The target is an HhH-GPD domain-containing protein from Phycisphaerae, possibly a single domain of it, and the binder is a 63-residue minibinder.

Target sequence: MKNSKEHAQRLQKLYRALKRVHPKVEKVSYDDPIEALIHGIVSERLSEVATQRAMKGFRETFVDWNDLRVSRVEEIVEVLHEDTAASRATAFALTTALRAVFDEYHVLSLQTLKKVGKRPAKQALEHLDGMDAYVVGYCMLTSLQGHAIPLTGQMADYLKQHEVVDPVADESDIEGFLTRQIAAKNAYEFYELLRRESESPKVAKKKAPRKKAKTANVVKAKK

Starting binder: MYEELYEELRELYEELRDPEDREQAKDYIQYAVAAARGQASPGSERLLRKLVRRAREAVRRRR

A model of the two together, with the target as the first chain:
């Protein structure tokens, strides 16, 4: 992803606008990174509302996270209250990742990663089955004091649509751009604000398409 | 107690034929090992008894 001065200015303008439009963000932190891993897997494919419902349902249904680990995909989908491709992928990713953690550490906890430094912790997460860049980033951001801004597909699409980033940039380039421009202390706030904005229902989806598409949308954010 | 549940799961595993059931039983066995080594949670016994029951049911269906 290019770090053009123009893109950096649009990003800063967006961030200020998001802070004005959305409620204050309370920073989320998980003591055991296993909580971040589970939340990350669910939140990658499901909306924020569906994620909160799922986490509550898991806590009400399962004895502990080992119960979730050994559950069948169908049982997990039932707790998610939806039987969709996204919910089935989520269930499969959960069992895959939790099995990998248990196989590696022989306990369903990632507390040991808090003691090895950020780079080794990130590498350990990256080597687990069922992990991808979003989930690793979410764990680093919310429980391992790392600098990351994990992106869902909707978040990346939002940035492209609003010309904050190049429309052909890949997600790795976008994440690199964001972490260079947004200080670590602000990373969670920006992540949460962007996620909320990217998921907002919009009457603006009914705007007539413009024929001259390539540079289409002015970033909505103002001042 | 966890050792007894572990031994029962191992016996049931040897009787299972379906690959998916066998993979699931391996997960149950791994959990029992961790619990026996002192890594149990307050719900560990109840969960393990549930898993044993499910494995017994799977064996009955395949006979």
């Amino acid at each position: 992803m290019k770090n053009s001065k123009e893109h950096a200015q649009r990003l800063q303008k967006l961030y200020r606008a998001l802070k004005r439009v959305h409620p204050k963000v309370e920073k989320v932190s998980y003591d055991d990174p296993i909580e971040a891993l589970i939340h990350g897997i669910v939140s990658e494919r499901l909306s924020e509302v569906a994620t909160q419902r799922a986490m509550k349902g898991f806590r009400e249904t399962f004895v502990d996270w080992n119960d979730l680990r050994v559950s069948r995909v169908e049982e997990i989908v039932e707790v998610l209250h939806e039987d969709t491709a996204a919910s089935r992928a989520t269930a499969f990713a959960l069992t895959t990742a939790l099995r990998a953690v248990f196989d590696e550490y022989h306990v369903l906890s990632l507390q040991t990663l808090k003691k090895v430094g950020k780079r080794p912790a990130k590498q350990a997460l990256e080597h687990l089955d069922g992990m991808d860049a979003y989930v690793v980033g979410y764990c680093m951001l919310t429980s391992l004091q790392g600098h990351a801004i994990p992106l869902t597909g909707q978040m990346a699409d939002y940035l492209k649509q609003h010309e904050v980033v190049d429309p052909v940039a890949d997600e790795s380039d976008i994440e690199g751009f964001l972490t260079r421009q947004i200080a670590a202390k602000n990373a969670y706030e920006f992540y949460e604000l962007l996620r909320r904005e990217s998921e907002s229902p919009k009457v603006a989806k009914k705007k007539a398409p413009r024929k001259k598409a390539k540079t289409a949308n002015v970033v909505k954010a103002k001042k | 107690m966890y050792e007894e549940l572990y031994e029962e799961l191992r016996e049931l595993y040897e009787e299972l034929r379906d690959p998916e059931d066998r993979e699931q039983a391996k997960d149950y066995i791994q959990y029992a090992v961790a619990a026996a080594r002192g890594q149990a949670s307050p719900g560990s016994e109840r969960l393990l008894r549930k898993l044993v029951r499910r494995a017994r049911e799977a064996v009955r269906r395949r006979r």

The target's site is largely helical. It mixes hydrophobic residues (Val63, Val70, Phe102, Val107) with acidic ones (including Asp64, Asp67 and Glu75) and basic ones (Arg69, Arg72, Arg99). Every structure and binding outcome here is predicted by computation, not measured. The starting binder has no reliable placement on the target.

## Design 1: Q39E

Q: Should Q39E go into the affinity-maturation round?

A: Yes; it is predicted to boost binding. The binder now settles on the target, with its loop residue Glu39 grazing the target's Val107. So light a contact does not explain the gain. This design becomes the current lead.

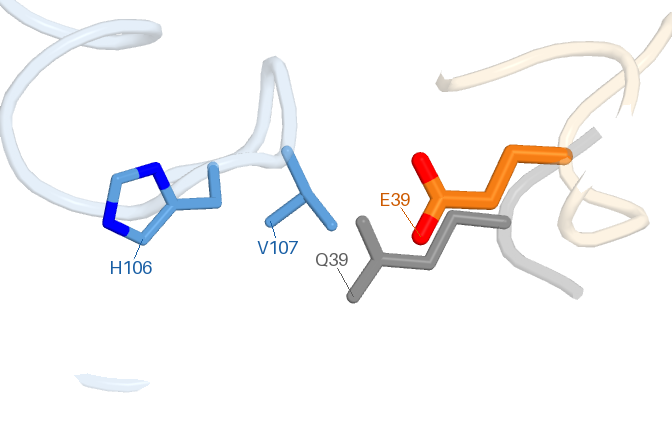
Q39E beside the target's His106 and Val107, with the old side chain gray, the new one orange and target residues blue. The close-ups each come from a single predicted structure, whose polar contacts are dashed; only those that persist from model to model count as bonds in the text.

## Design 2: L47I and R54A

Q: After L47I and R54A, how well does this binder bind?

A: Less well than before, by prediction. In the current lead's third helix, Leu47 rests against the target's Val63 and Asp67, while Arg54 forms a salt bridge with target Glu75 and lies against the like-charged Arg72. The variant has no dependable placement. Altered packing or the missing bridge could be responsible, and neither mutation is kept.

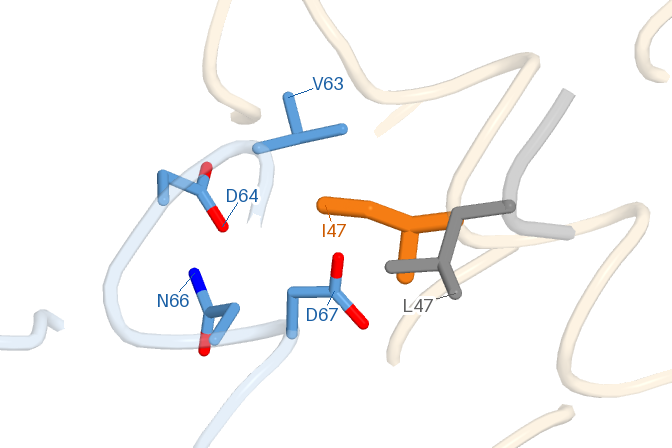
L47I with the target's Val63, Asp64, Asn66 and Asp67.

## Design 3: S41T and G43S

Q: Does the variant with S41T and G43S lose affinity for the target?

A: No, it gains a great deal of predicted affinity. Binder Gly43, in the third helix, only brushes target Val63, whereas Ser43 hydrogen-bonds to target Asp64. Loop position 41 stays marginal, grazing the target's Val63 and Asp64 as serine and only Asp64 as threonine.

The binder also shifts: its Asp21 gains a salt bridge with target Arg72, its Gln24 a hydrogen bond to the backbone of target Val70, and its Tyr31 packing against target Phe102. Its Arg54 no longer crowds Arg72. The new hydroxyl at 43 may anchor this arrangement, but neither mutation is tested alone. Both join the current lead.

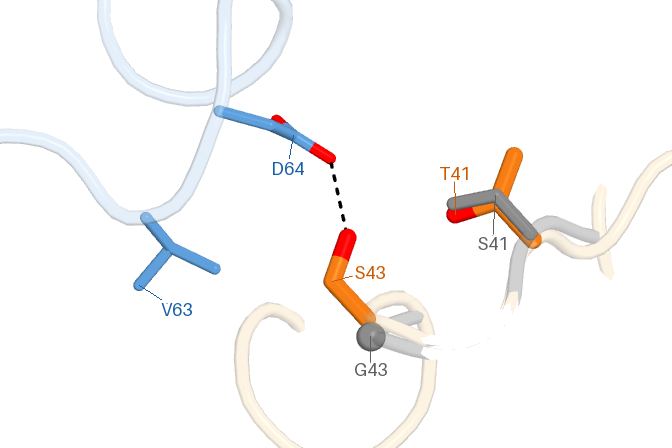
G43S and S41T near the target's Val63 and Asp64, with the old binder laid onto the new pose.

## Design 4: L47F

Q: Where does the L47F variant stand relative to the current lead?

A: Far behind in predicted binding. Binder Leu47 nestles against the target's Val63, Asn66 and Asp67, and with phenylalanine no convincing complex forms. The rigid ring is probably too bulky for this spot, and leucine stays.

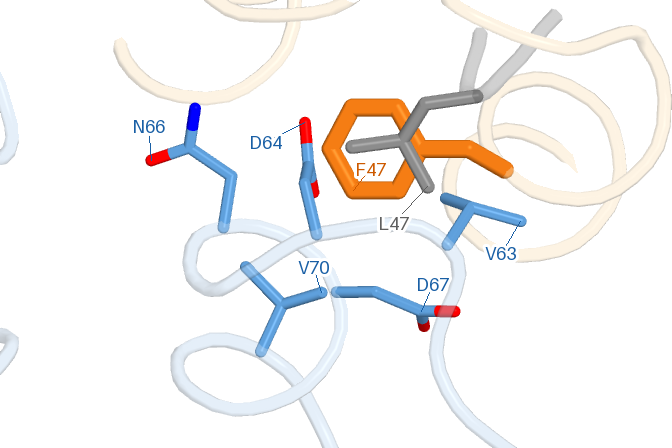
L47F among the target's Val63, Asp64, Asn66, Asp67 and Val70.

## Design 5: D21T

Q: Should D21T be carried into affinity maturation?

A: No; it is expected to undermine binding severely. Asp21, on the binder's second helix, pairs with target Arg72. Neutral threonine cannot make that salt bridge, which plausibly explains why the binder loses its defined position.

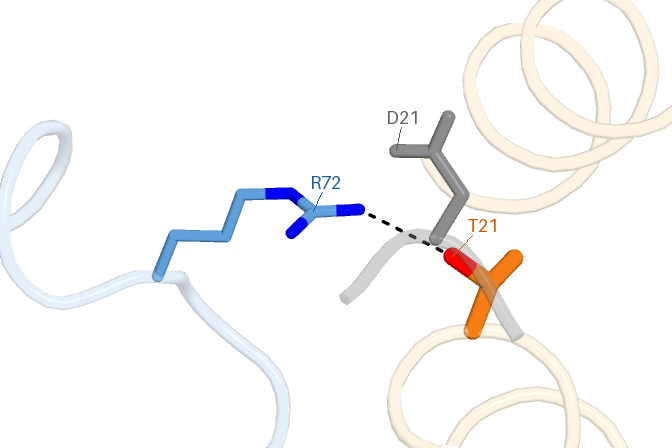
D21T beside the target's Arg72.

## Design 6: Q30F and R46Y

Q: With Q30F and R46Y in place, how well does the binder bind?

A: Much less well, according to the prediction. Gln30, on the binder's second helix, hydrogen-bonds to the target's Arg69 and Asp103 and leans on Phe102, while binder Arg46 merely skims target Val63. The variant cannot be placed reliably. Losing the glutamine's hydrogen bonds seems the likelier cause, though the two effects are not separated. Both mutations are dropped.

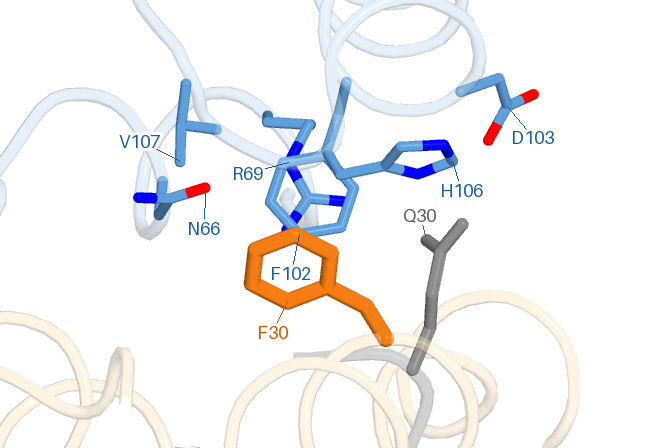
Q30F, laid onto the earlier design's pose, with the target's Asn66, Arg69, Phe102, Asp103, His106 and Val107.

## Design 7: D18T and L51I

Q: Do D18T and L51I cost the binder affinity?

A: Yes, much of the predicted affinity is lost. The binder's loop residue Asp18 has no consistent target contact, while Leu51, on the third helix, sits against target Val70. With both replaced, the placement becomes uncertain. Isoleucine's branching may spoil the packing, or threonine may disturb the loop. Neither is retained.

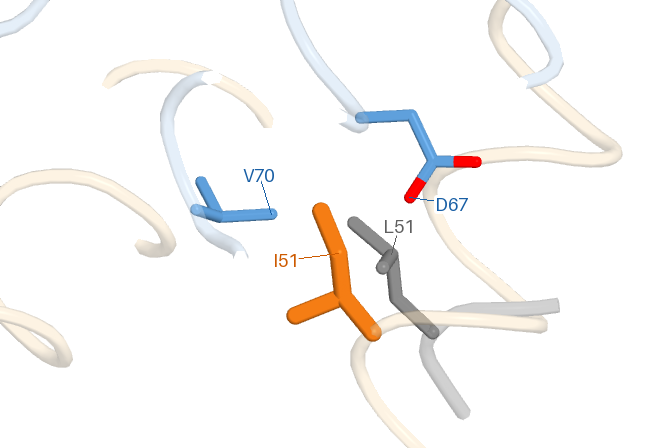
L51I near the target's Asp67 and Val70.

## Design 8: D21E

Q: How does the D21E variant compare with the current lead?

A: It falls far behind in modelled binding. Glutamate keeps the charge that binder Asp21 offers to target Arg72, yet no clear binding arrangement emerges. Together with D21T, this suggests that the salt bridge depends on both charge and reach. Aspartate remains.

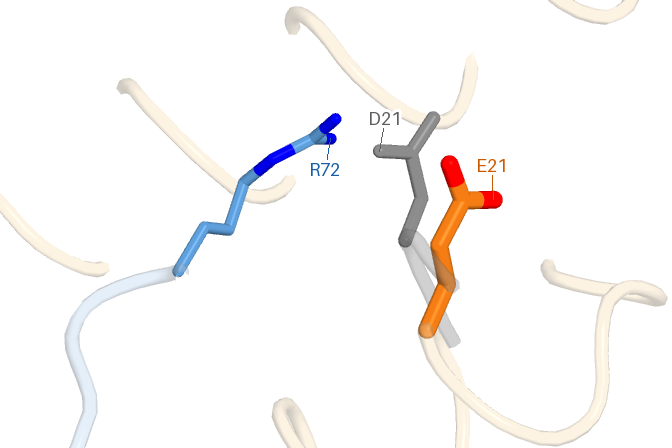
D21E beside the target's Arg72.

## Design 9: K50G

Q: Does K50G belong in the affinity-maturation round?

A: No; it is predicted to weaken binding sharply. Lys50, on the binder's third helix, both lies against target Asp67 and forms a salt bridge with it. Glycine offers neither interaction and may also loosen the helix, which could explain why the variant finds no settled position.

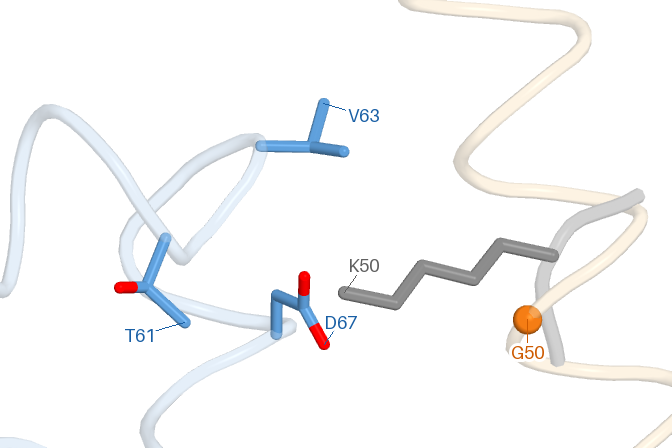
K50G with the target's Thr61, Val63 and Asp67.

## Design 10: L47N

Q: After L47N, how well does this binder bind?

A: Far less well than before, by computation. Where binder Leu47 fits against the target's Val63, Asn66 and Asp67, asparagine keeps the Val63 contact and hydrogen-bonds to Asp67. However, the binder shifts, and its Gln24 loses a hydrogen bond to target Arg72, while its Asp27 and Tyr31 lose their packing against target Val70 and Phe102, respectively. The new bond apparently cannot repay those losses, so the mutation is dropped.

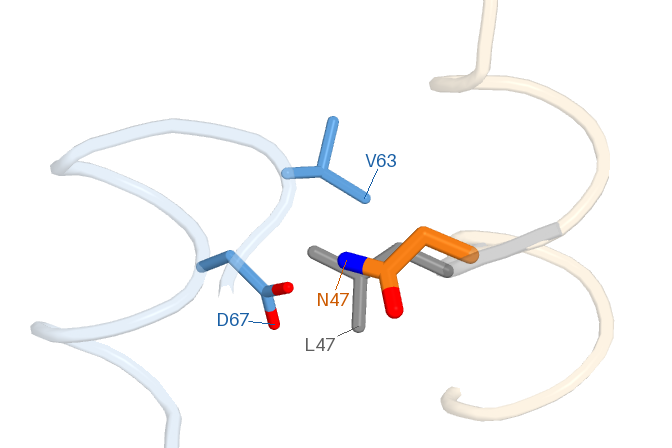
L47N near the target's Val63 and Asp67, with the old binder laid onto the new pose.

## Design 11: Y31H

Q: Does the Y31H variant lose affinity for the target?

A: Yes, the predicted loss is large. Tyr31, on the binder's second helix, presses against the target's Asn66 and Phe102, whereas the histidine variant has no trustworthy placement. A smaller, more polar ring probably covers this patch poorly. Tyrosine stays.

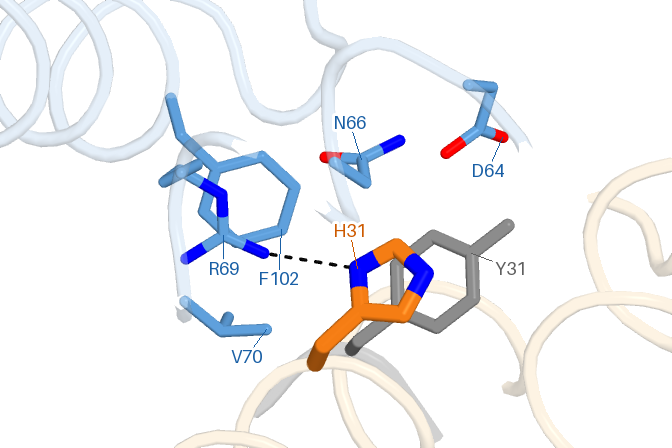
Y31H with the target's Asp64, Asn66, Arg69, Val70 and Phe102.

## Design 12: E20Q and Y28F

Q: Where do E20Q and Y28F leave the binder relative to the current lead?

A: Far behind in predicted binding. On the binder's second helix, Glu20 forms a salt bridge with target Arg72, and Tyr28 rests on target Val70. The variant lacks a well-defined position. Phenylalanine keeps the ring, so the lost charge is the stronger suspect, but the tyrosine hydroxyl could matter too. Neither mutation goes forward.

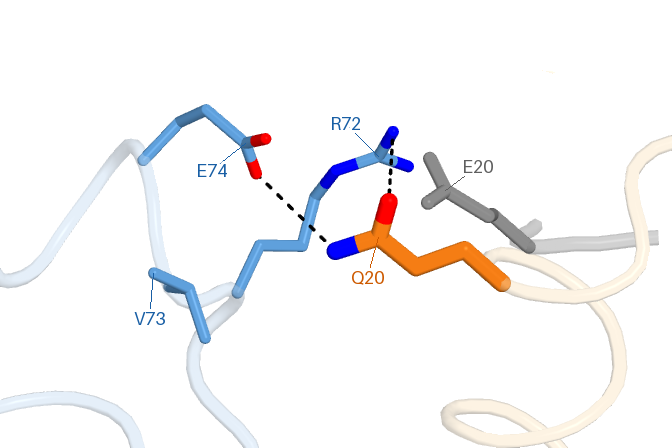
E20Q near the target's Arg72, Val73 and Glu74.

## Design 13: L47K

Q: Should L47K go into the affinity-maturation round?

A: No; modelled binding suffers badly. Binder Lys47 stays against target Asp67, adding a salt bridge to it and a hydrogen bond to target Ser71, but gives up leucine's packing with Val63 and Asn66. The binder moves, gaining salt bridges from its Asp27 and Lys50 to the target's Arg69 and Glu75, respectively, and packing between its Tyr31 and target Val70.

Meanwhile, binder Asp21 loses its bridge to target Arg72, and binder Gln24 its hydrogen bonds to target Val70 and Arg72. The new charge pairs appear to be worth less than the arrangement they displace.

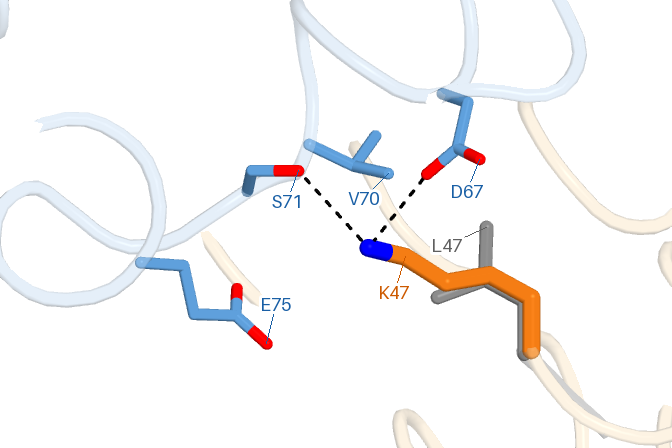
L47K with the target's Asp67, Val70, Ser71 and Glu75, the old binder laid onto the new pose.

## Design 14: E39N

Q: After E39N, how well does this binder bind?

A: Much better than before, by prediction. In the current lead, loop residue Glu39 lies against target Val107. Asn39 keeps that contact, and binder Ala34 now meets target Phe102. A shorter, uncharged side chain may let this end of the binder sit closer. N39 is carried forward in the current lead.

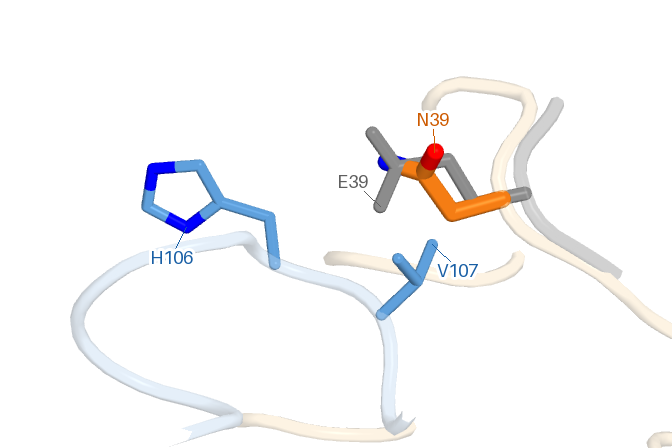
E39N beside the target's His106 and Val107.

## Design 15: N39D

Q: Does the N39D variant lose affinity for the target?

A: Yes, computed affinity falls steeply. Binder Asn39 sits against target Val107, but the similarly sized aspartate hardly reaches it. A short, charged side chain may be poorly suited to this hydrophobic neighbor. Charge alone cannot be the rule, since glutamate improves on glutamine in Design 1. Asparagine is kept.

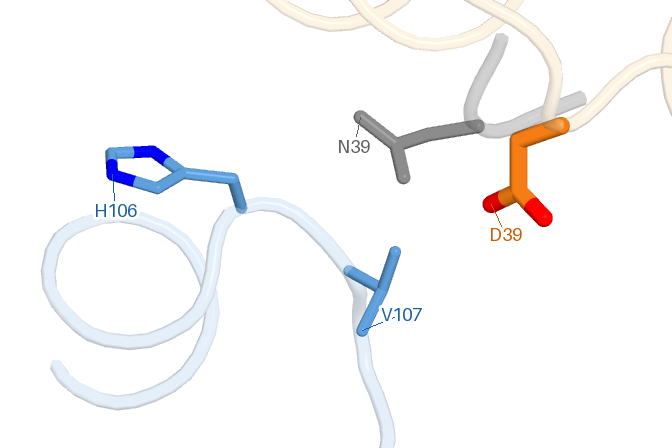
N39D beside the target's His106 and Val107.

## What the target wants

The best design overall is Design 14, which differs from the start by Q39N, S41T and G43S and is predicted to bind far better.

Final binder: MYEELYEELRELYEELRDPEDREQAKDYIQYAVAAARGNATPSSERLLRKLVRRAREAVRRRR

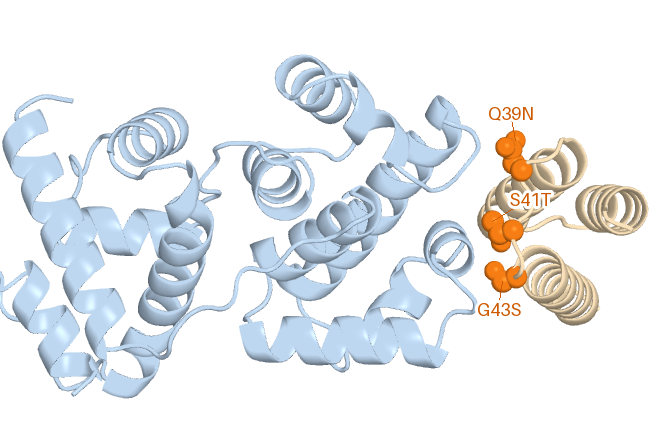
The whole final complex, with the target pale blue, the binder pale orange and side chains that differ from the start as orange spheres.

The predictions favor an interface carried by the binder's second and third helices. On the second, Glu20, Asp21 and Gln24 engage target Arg72, with aspartate preferred at 21. Binder Asp27 and Tyr28 cover target Val70, and Asp27 also pairs with target Arg99. Binder Gln30, Tyr31 and Ala34 gather around target Phe102, with Gln30 adding hydrogen bonds.

On the third helix, the favored design has a serine at 43 bonding to target Asp64, leucines at 47 and 51 for packing, and the positive Lys50 and Arg54 facing the target's Asp67 and Glu75. In the loop, asparagine fares best at 39. Single mutations support the choices at binder positions 21, 31, 39, 47 and 50, while the others rest on contacts or paired mutations.

The predictions argue against aromatic, polar or charged replacements for binder Leu47, neutralizing or lengthening Asp21, histidine at 31, glycine at 50 and aspartate at 39. They also disfavor gaining a local polar contact at the cost of the wider fit around the target's Val70, Arg72 and Phe102.